Reading an antibody interface on ribosomal protein bS6

A tryptophan on one of the target's strands sits where the antibody's heavy and light chains meet, with an aspartate and a pair of arginines close by. The target is small ribosomal subunit protein bS6 from Coprothermobacter, and the binder is an Fv. All structures and binding effects here come from computation, not measurement.

Target: MNRKYELMVIYRAEDDNGYQEGNDWVTEKVQSYQGQVTKLDPWGLRRLAYPIEKRTQAYYSVFQIELPVENLDEFSQDLKVDERILRFMITRGE

Starting Fv: VH: EVQLVQSGAEVKKPGASVKVSCKASGYFSLSFIDYWVRQAPGQGLEWIGEIITVYFGFNFNEKFKSRATLTVDTSTSTAYLELSSLRSEDTAVYYCARLTARGYWGQGTLVTVSS VL: DIQMTQSPSSLSASVGDRVTITCKASQNVYYGLAWFQQKPGKAPKGLIRSADNLQSGVPSRFSGSGSGTDFTLTISSLQPEDFATYYCQQYYSLDKTFGQGTKVEIK

This is the structural model for those sequences.
């Protein structure tokens, strides 16, 4: 059963190319778990209120995704361990 | 439904500070962006800055960086903009917004700076 | 910072007309571009984000297109409630910047 989620991703990418590659990777990862990205909102470069890994700014994206509920945990684990991902948060959409 | 209610109009003298509040009702306080813009009389929209409540991010328009402070009180679901060292050019309607999949805007707060 | 230039500054149109407003960025903003509607005395209302993603509750006669530096807002069949000022905004860079606005008036 597919459910809707909001996914915020903060990337380790340091330039626009790495950012776009990160967005592509997340999109492909969603698809690999039988999901789809319905919207991708490129928030771009933003300042962090406190340093994370000595970074003071990072690239953000917000995704609206649909994903089988049984695949969410494994999808989440793949994001957690990937070197592209600085932080992420998944919340239930709608 | 979500509703953003801003504090009332303010009249200030040059050099003073103003603090505008923006209280949200109808949803939890964890939003991705609390956004502030202003509009001087007869002019267009000007972005002041934002606060991202998840992971506590901040961005400011460089014009306001030294004079503006954005805060959020999650216990009351209220965002604040404080602008110091006011000048007559700061006379404007100040708007808050919370930008997610649906954009919500406050009604605006007129701040008048005059001698 | 990135300057956003809208064209035209104003236009006159009749109910039922197709209206097109353009927005040019001074630098590549990819698709980090939003459109807003504002009526006199009212707060702005978000119409479109990510260049072409219509916000919830916004009529389907509104559409956006473009990427990079050139963007367009289209109203396919203008309605009486659409007479307003429209702003684009880039939110891709650290500083978010609005265009100067386009006023759509009754002909």

Numbering runs sequentially along each chain. Binder residues are labelled heavy-chain or light-chain, and unlabelled ones belong to the target. Each variant is built on and compared with the working design, the best so far.

First comes heavy-chain p.Phe32Met / light-chain p.Tyr92Asn. The phenylalanine grazes Trp43, while the tyrosine hydrogen-bonds to Asp16 and Gln20, lies against Tyr19 and Gly44, and pairs backbones with Leu45. Swap these in and the binder is predicted to end up far weaker. No reliable pose emerges. Losing the well-connected tyrosine ring is a plausible cause, though neither mutation is tested alone.

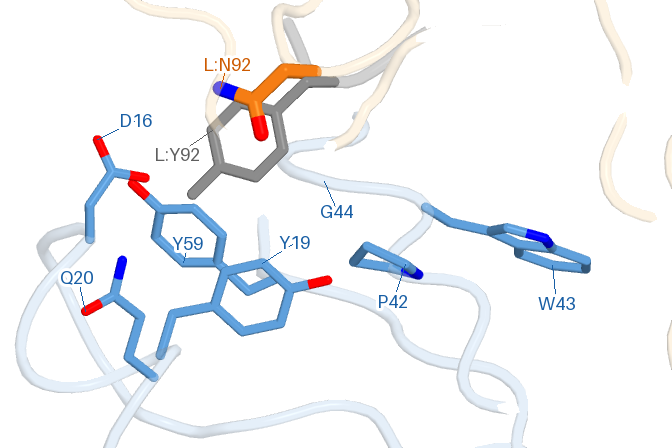
Light-chain p.Tyr92Asn near Asp16, Tyr19 and Gln20, with the old side chain gray, the new one orange and target residues blue. These views use one predicted model apiece and draw its polar contacts as dashes; only those that persist from model to model count as bonds in the text.

In heavy-chain p.Ser31Phe / light-chain p.Lys96Gln, the serine has no lasting contact and the lysine sits near the like-charged Arg46. Carrying both, the binder is expected to attach more firmly. The new ring rests on Glu6, Leu7, Met8, Met89 and Thr91, the glutamine only brushes Arg46, and light-chain Tyr91 gains a backbone hydrogen bond to that arginine. Covering unused surface and easing repulsion could both help. This becomes the working design.

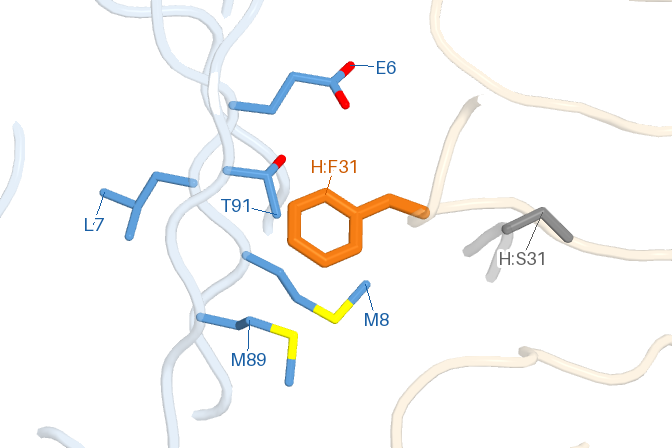
Heavy-chain p.Ser31Phe with Glu6, Met8, Met89 and Thr91.

Next is heavy-chain p.Phe58Ile / light-chain p.Tyr92Phe. The old phenylalanine pairs backbones with Arg47 and lies along Arg47 through Ala49; the tyrosine bonds to Asp16 and Gln20. This variant is a drop, predicted to bind worse. Isoleucine hardly reaches Arg47 and loses the pairing, while the new phenylalanine has no hydroxyl and loses the tyrosine's side-chain bonds. Either loss might matter.

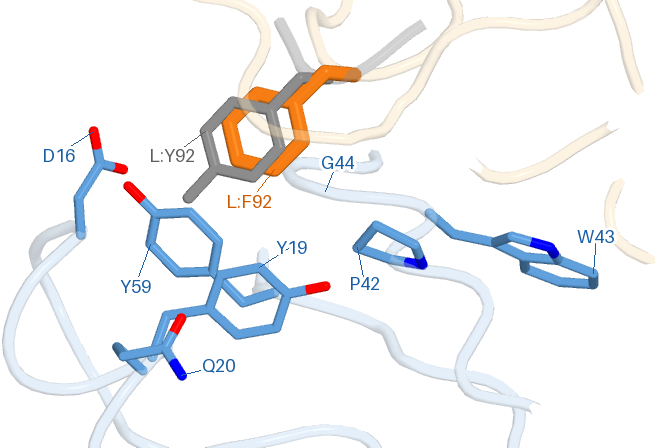
Light-chain p.Tyr92Phe near Asp16, Tyr19 and Gln20.

Light-chain p.Tyr91Leu/p.Ser93Ile/p.Leu94Thr reworks CDR-L3. The tyrosine bonds to Asp41 and Arg46 and leans on Trp43, the serine skims Leu45 and Arg46, and the leucine packs against both. After these mutations, the binder likely binds far more loosely. No trustworthy pose remains. Leucine cannot supply the tyrosine's ring or hydroxyl, but the blame may be shared.

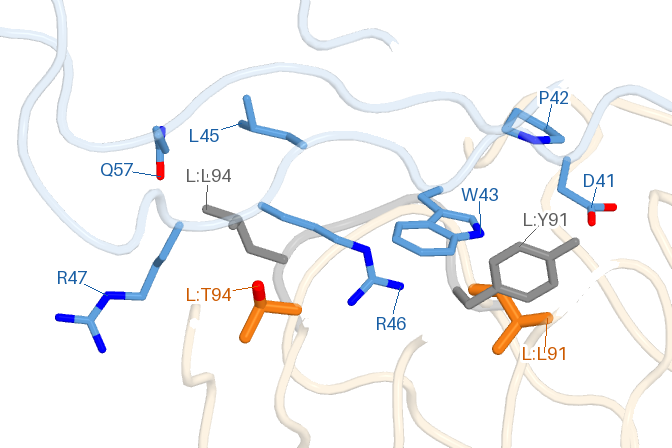
Light-chain p.Tyr91Leu/p.Leu94Thr near Asp41, Trp43, Leu45 and Arg46.

Heavy-chain p.Tyr55Phe / light-chain p.Tyr31Thr replaces a tyrosine resting on Ile10 and Arg87 and another now just grazing Pro42. Our model suggests that the pair enhances recognition of the target. The phenylalanine also reaches Met8, Tyr60, Phe88 and Met89, and both it and heavy-chain Gly57 make backbone hydrogen bonds to Tyr60. Threonine remains peripheral. Shedding the hydroxyl may let the ring settle into this largely greasy patch. Both mutations carry forward.

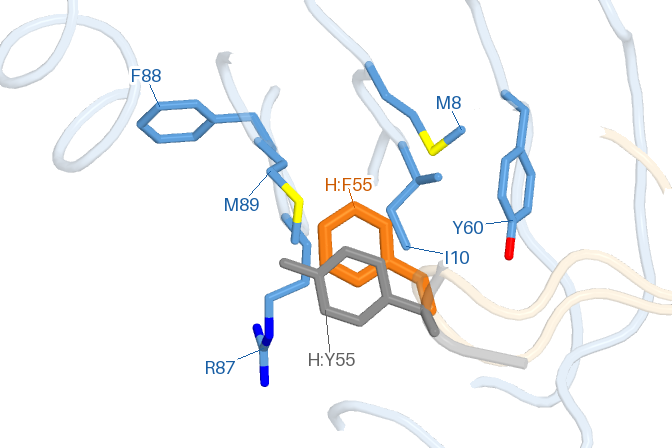
Heavy-chain p.Tyr55Phe among Met8, Ile10, Tyr60 and Met89.

Heavy-chain p.Leu99His / light-chain p.Tyr92Phe changes a leucine with no stable target contact and the tyrosine at Asp16 and Gln20. This variant's predicted affinity sinks far below the working design's. Histidine makes no contact either, the phenylalanine moves to Leu45 and Gln57, and heavy-chain Glu50 and Ile52 stop packing on Arg46. A polar ring in CDR-H3 might disturb the Fv internally, though the contacts cannot establish that.

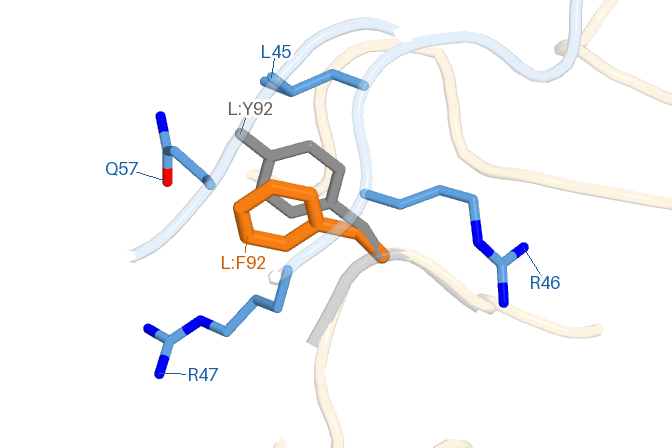
Light-chain p.Tyr92Phe near Leu45 and Gln57, with the old binder laid onto the new pose.

With heavy-chain p.Gly57Ala / light-chain p.Tyr30Ser, the glycine starts out bonded to Tyr60 and the tyrosine rests on Asp16 and Gln20. Swap these in and the modelled binder ends up weaker. Alanine meets Leu48 and Ala49, but the backbone bonds to Tyr60 go, as does heavy-chain Phe58's pairing with Arg47. Serine appears too short to reach the target's helix.

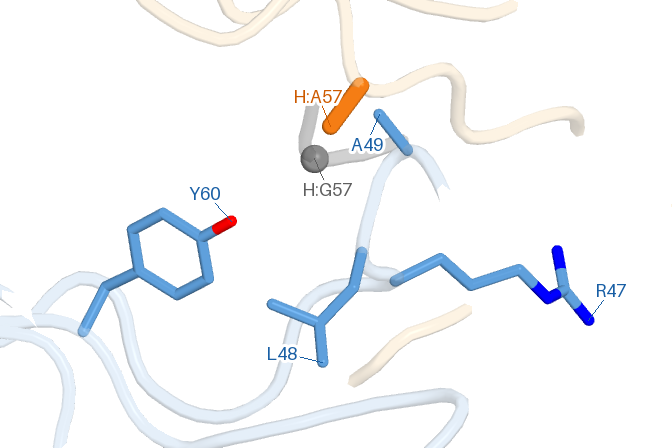
Heavy-chain p.Gly57Ala near Leu48, Ala49 and Tyr60.

Heavy-chain p.Gly57Ala/p.Ala101Val / light-chain p.Thr31Lys alters that same glycine at Tyr60, an alanine with no regular contact, and the threonine skimming Pro42. Carrying these, the binder is predicted to attach more firmly. Valine reaches Gln64, while the new alanine and lysine touch only lightly. Heavy-chain Asn59 takes over packing on Arg47 from heavy-chain Phe58. The valine's added bulk may help, but nothing isolates it. All three join the working design.

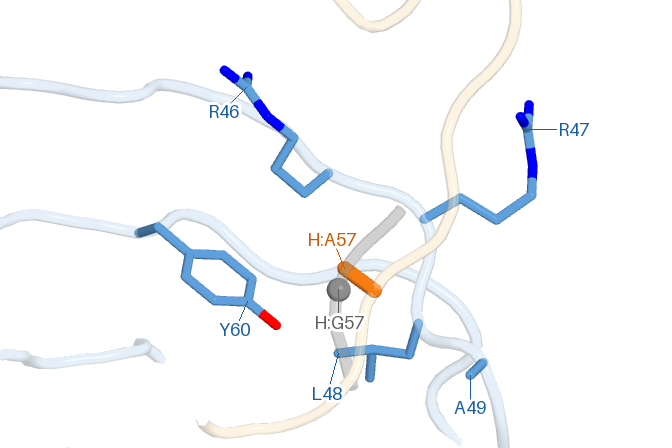
Heavy-chain p.Gly57Ala beside Arg46, Arg47, Ala49 and Tyr60.

Light-chain p.Asn53Asp/p.Tyr92Phe changes an asparagine against Lys39 and the tyrosine bonded to Asp16 and Gln20. The predicted verdict is no gain, no loss, so the working design stays. Aspartate forms a salt bridge with Lys39, and phenylalanine keeps the ring packing and Leu45 pairing. Either the effects cancel or both are small.

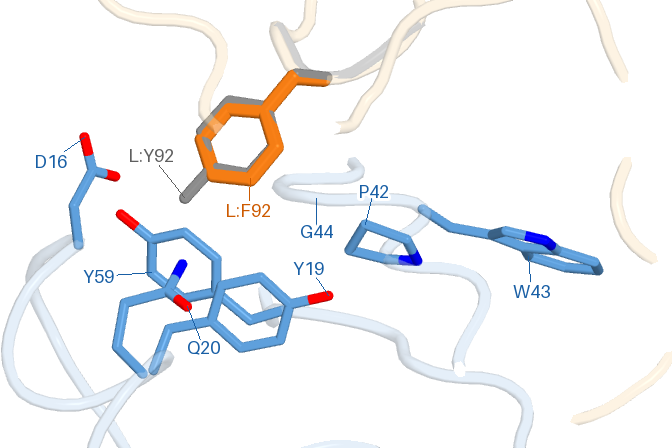
Light-chain p.Tyr92Phe beside Asp16, Tyr19 and Gly44.

In heavy-chain p.Phe56Gly / light-chain p.Tyr92Phe/p.Ser93Tyr, the old phenylalanine covers Ala49 and Tyr50 and pairs backbones with Ala49. The old tyrosine holds Asp16 and Gln20, and the serine brushes Leu45 and Arg46. After these mutations, the binder likely binds much more loosely. The new tyrosine bonds to Asp16, but glycine scarcely meets Ala49 and heavy-chain Phe58 loses its pairing with Arg47. Trading a ring for flexible glycine probably loosens CDR-H2.

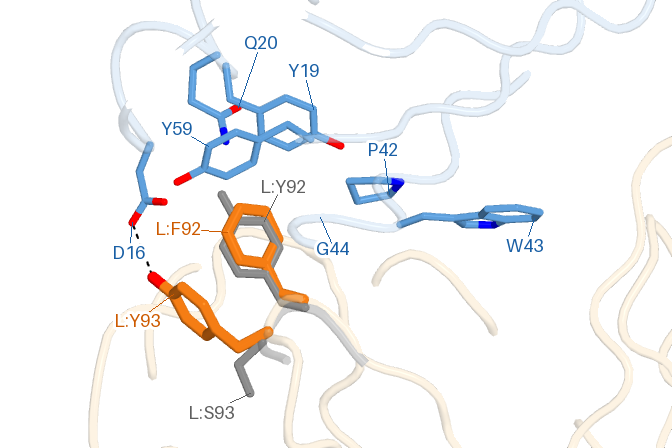
Light-chain p.Tyr92Phe/p.Ser93Tyr near Asp16, Tyr19 and Tyr59.

Heavy-chain p.Phe58Tyr / light-chain p.Ser50Asp replaces the phenylalanine at Arg47 and Ala49 and a serine hydrogen-bonded to Asp41 and the Leu40 backbone. Our model suggests that this severely hinders recognition. It finds no dependable pose. Placing a carboxylate beside Asp41 should be repulsive, although the added tyrosine hydroxyl could also contribute.

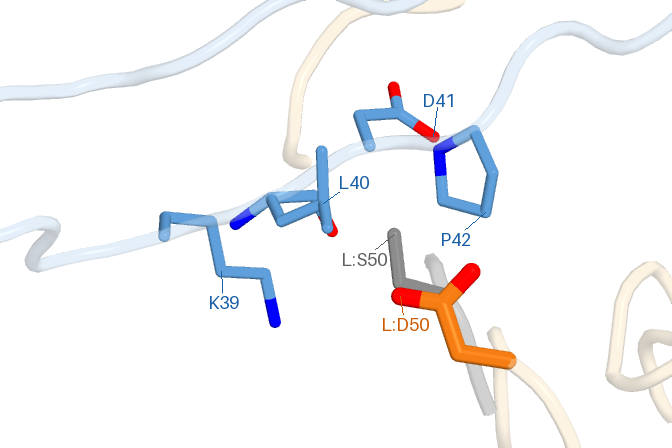
Light-chain p.Ser50Asp near Leu40 and Asp41.

Heavy-chain p.Leu30Ala / light-chain p.Tyr92Phe trims a leucine grazing Met89 and removes the hydroxyl facing Asp16 and Gln20. This variant's affinity probably stays level with the working design's, and it is not adopted. Alanine touches Thr91, and phenylalanine again preserves the packing and backbone pairing. The ring seems to matter more than its hydroxyl.

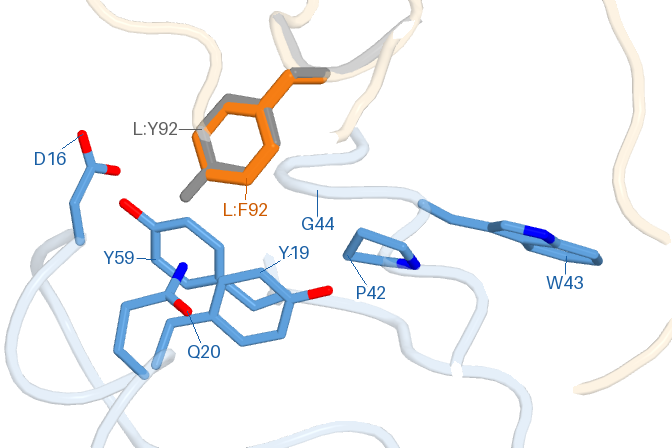
Light-chain p.Tyr92Phe with Asp16, Tyr19, Gln20 and Gly44.

Heavy-chain p.Phe55Leu / light-chain p.Tyr30Ser/p.Leu94Ile changes the ring in the Met8 patch, the tyrosine on Asp16 and Gln20, and the leucine along Leu45 through Arg47. Swap these in and the binder is expected to end up weaker. The new leucine misses Ile10, Arg87 and Phe88, serine loses touch, and isoleucine exchanges Arg47 for Gln57. Reduced coverage where the rings were is the likely cost.

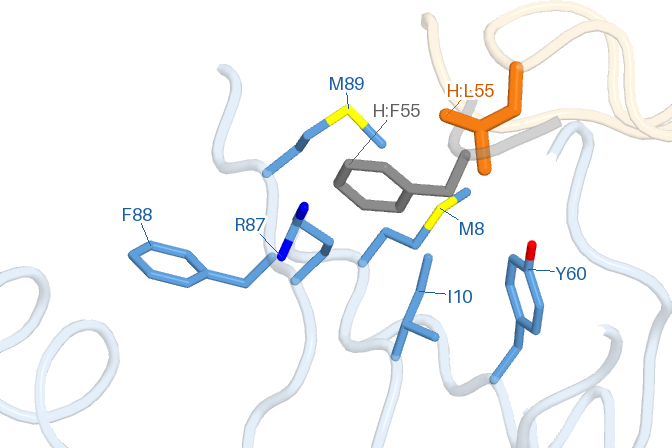
Heavy-chain p.Phe55Leu among Met8, Ile10, Tyr60 and Phe88.

Heavy-chain p.Leu30Arg/p.Phe32Tyr / light-chain p.Gly32Asn involves residues that only brush Met89, Trp43 and Pro42, respectively. Carrying these, the binder is predicted to attach less firmly. Arginine meets Thr91 and the other two remain marginal, but light-chain Ser50 loses its bonds to Leu40 and Asp41, and light-chain Tyr30 leaves Gln20. A side chain in place of glycine may crowd these neighbours.

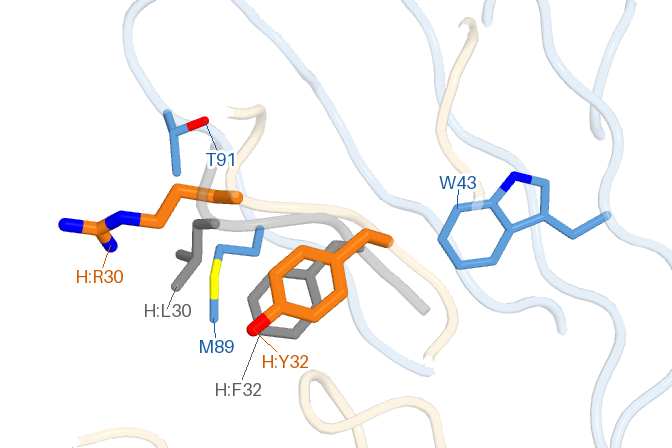
Heavy-chain p.Leu30Arg/p.Phe32Tyr near Trp43, Met89 and Thr91.

Light-chain p.Tyr30Ser/p.Tyr92Phe alters both tyrosines facing Asp16 and Gln20. This one is a drop, with worse predicted binding. Phenylalanine keeps its packing, serine merely skims Pro42, and light-chain Ser50 lets go of Asp41. Since the phenylalanine has been tolerated with other partners, losing the light-chain Tyr30 ring is the likelier cause.

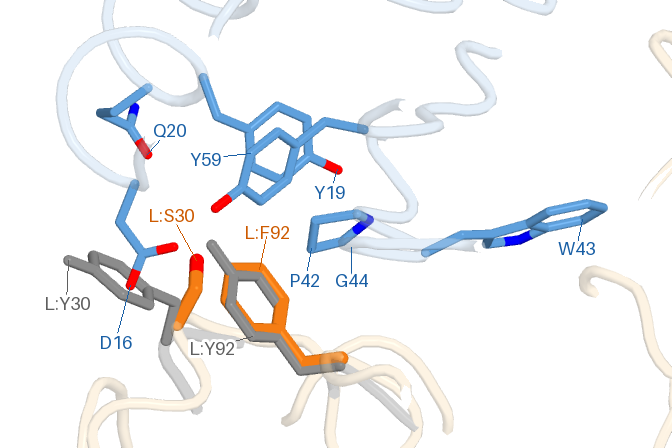
Light-chain p.Tyr30Ser/p.Tyr92Phe near Asp16, Gln20 and Pro42.

Heavy-chain p.Phe32Tyr / light-chain p.Asn53Asp revisits the ring grazing Trp43 and the asparagine on Lys39. After these mutations, the binder likely binds as before, leaving the working design unchanged. The ring stays marginal and the salt bridge returns, again without evident benefit. The attraction may only repay the cost of stripping water from the charges.

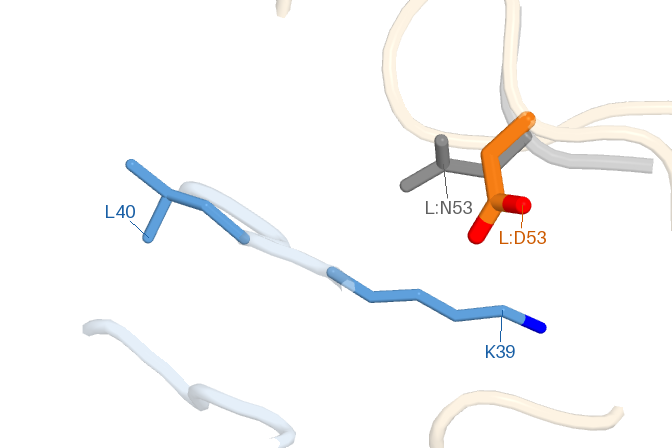
Light-chain p.Asn53Asp beside Lys39 and Leu40.

Heavy-chain p.Phe28Thr/p.Leu30Ala shrinks a phenylalanine that stays off the target and the leucine skimming Met89. Our model suggests that this does not appreciably affect recognition, and neither is kept. Threonine also stays clear, while alanine meets Thr91. Both positions appear peripheral.

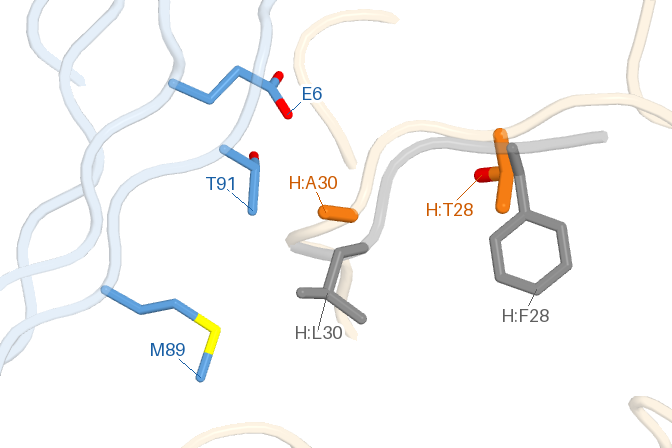
Heavy-chain p.Phe28Thr/p.Leu30Ala near Glu6, Met89 and Thr91.

Heavy-chain p.Ile52Ser / light-chain p.Lys31Arg/p.Ser50His replaces an isoleucine against Trp43, Arg46 and Tyr60, the lysine grazing Pro42, and the serine bonded to Leu40 and Asp41. This variant's affinity probably sinks far below the working design's. The pose shifts: the new serine loses contact, arginine brushes Asp16, and histidine lies along Pro42 through Gly44 without the old hydrogen bonds. Removing central hydrophobic bulk while enlarging a small polar residue plausibly unseats the Fv.

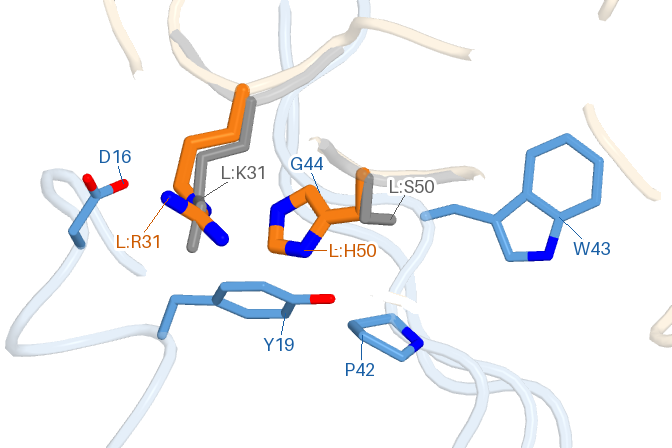
Light-chain p.Lys31Arg/p.Ser50His near Asp16, Pro42 and Trp43, with the old binder laid onto the new pose.

The best design overall carries heavy-chain p.Ser31Phe/p.Tyr55Phe/p.Gly57Ala/p.Ala101Val and light-chain p.Tyr31Lys/p.Lys96Gln. It is predicted to bind far better than the start, with a confidently modelled interface.

Final Fv: VH: EVQLVQSGAEVKKPGASVKVSCKASGYFSLFFIDYWVRQAPGQGLEWIGEIITVFFAFNFNEKFKSRATLTVDTSTSTAYLELSSLRSEDTAVYYCARLTVRGYWGQGTLVTVSS VL: DIQMTQSPSSLSASVGDRVTITCKASQNVYKGLAWFQQKPGKAPKGLIRSADNLQSGVPSRFSGSGSGTDFTLTISSLQPEDFATYYCQQYYSLDQTFGQGTKVEIK

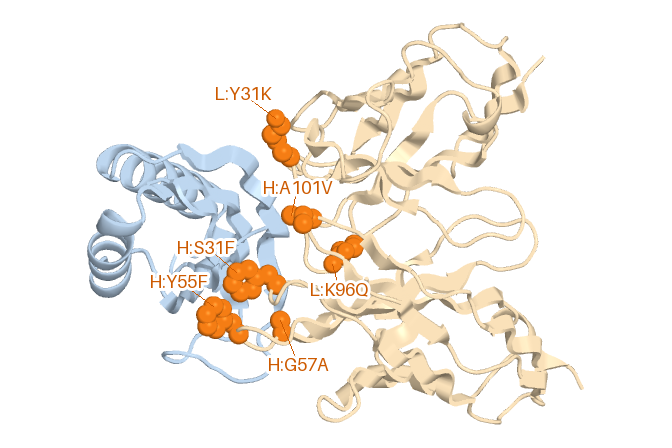
The whole final complex, with the target pale blue, the binder pale orange and side chains that differ from the start as orange spheres.

Bearing in mind that the mutations came in groups, the predictions favor phenylalanines at heavy-chain 31 and 55 over the patch around Met8 and Met89. They also favor keeping heavy-chain Phe56 and Phe58, with their backbone pairing to Ala49 and Arg47, and hydrophobic heavy-chain Ile52 against Trp43 and Arg46. That arginine appears to suit acidic heavy-chain Glu50 and a neutral residue at light-chain 96.

Across the rest of the site, they favor light-chain Tyr91 and a small hydrogen-bonding light-chain Ser50 at Asp41, plus rings at light-chain 30 and 92 against the Asp16 helix, where the latter's hydroxyl can be dispensable. Avoid shrinking these rings, putting acid or bulk at light-chain 50, or counting on a salt bridge to Lys39 for extra predicted affinity.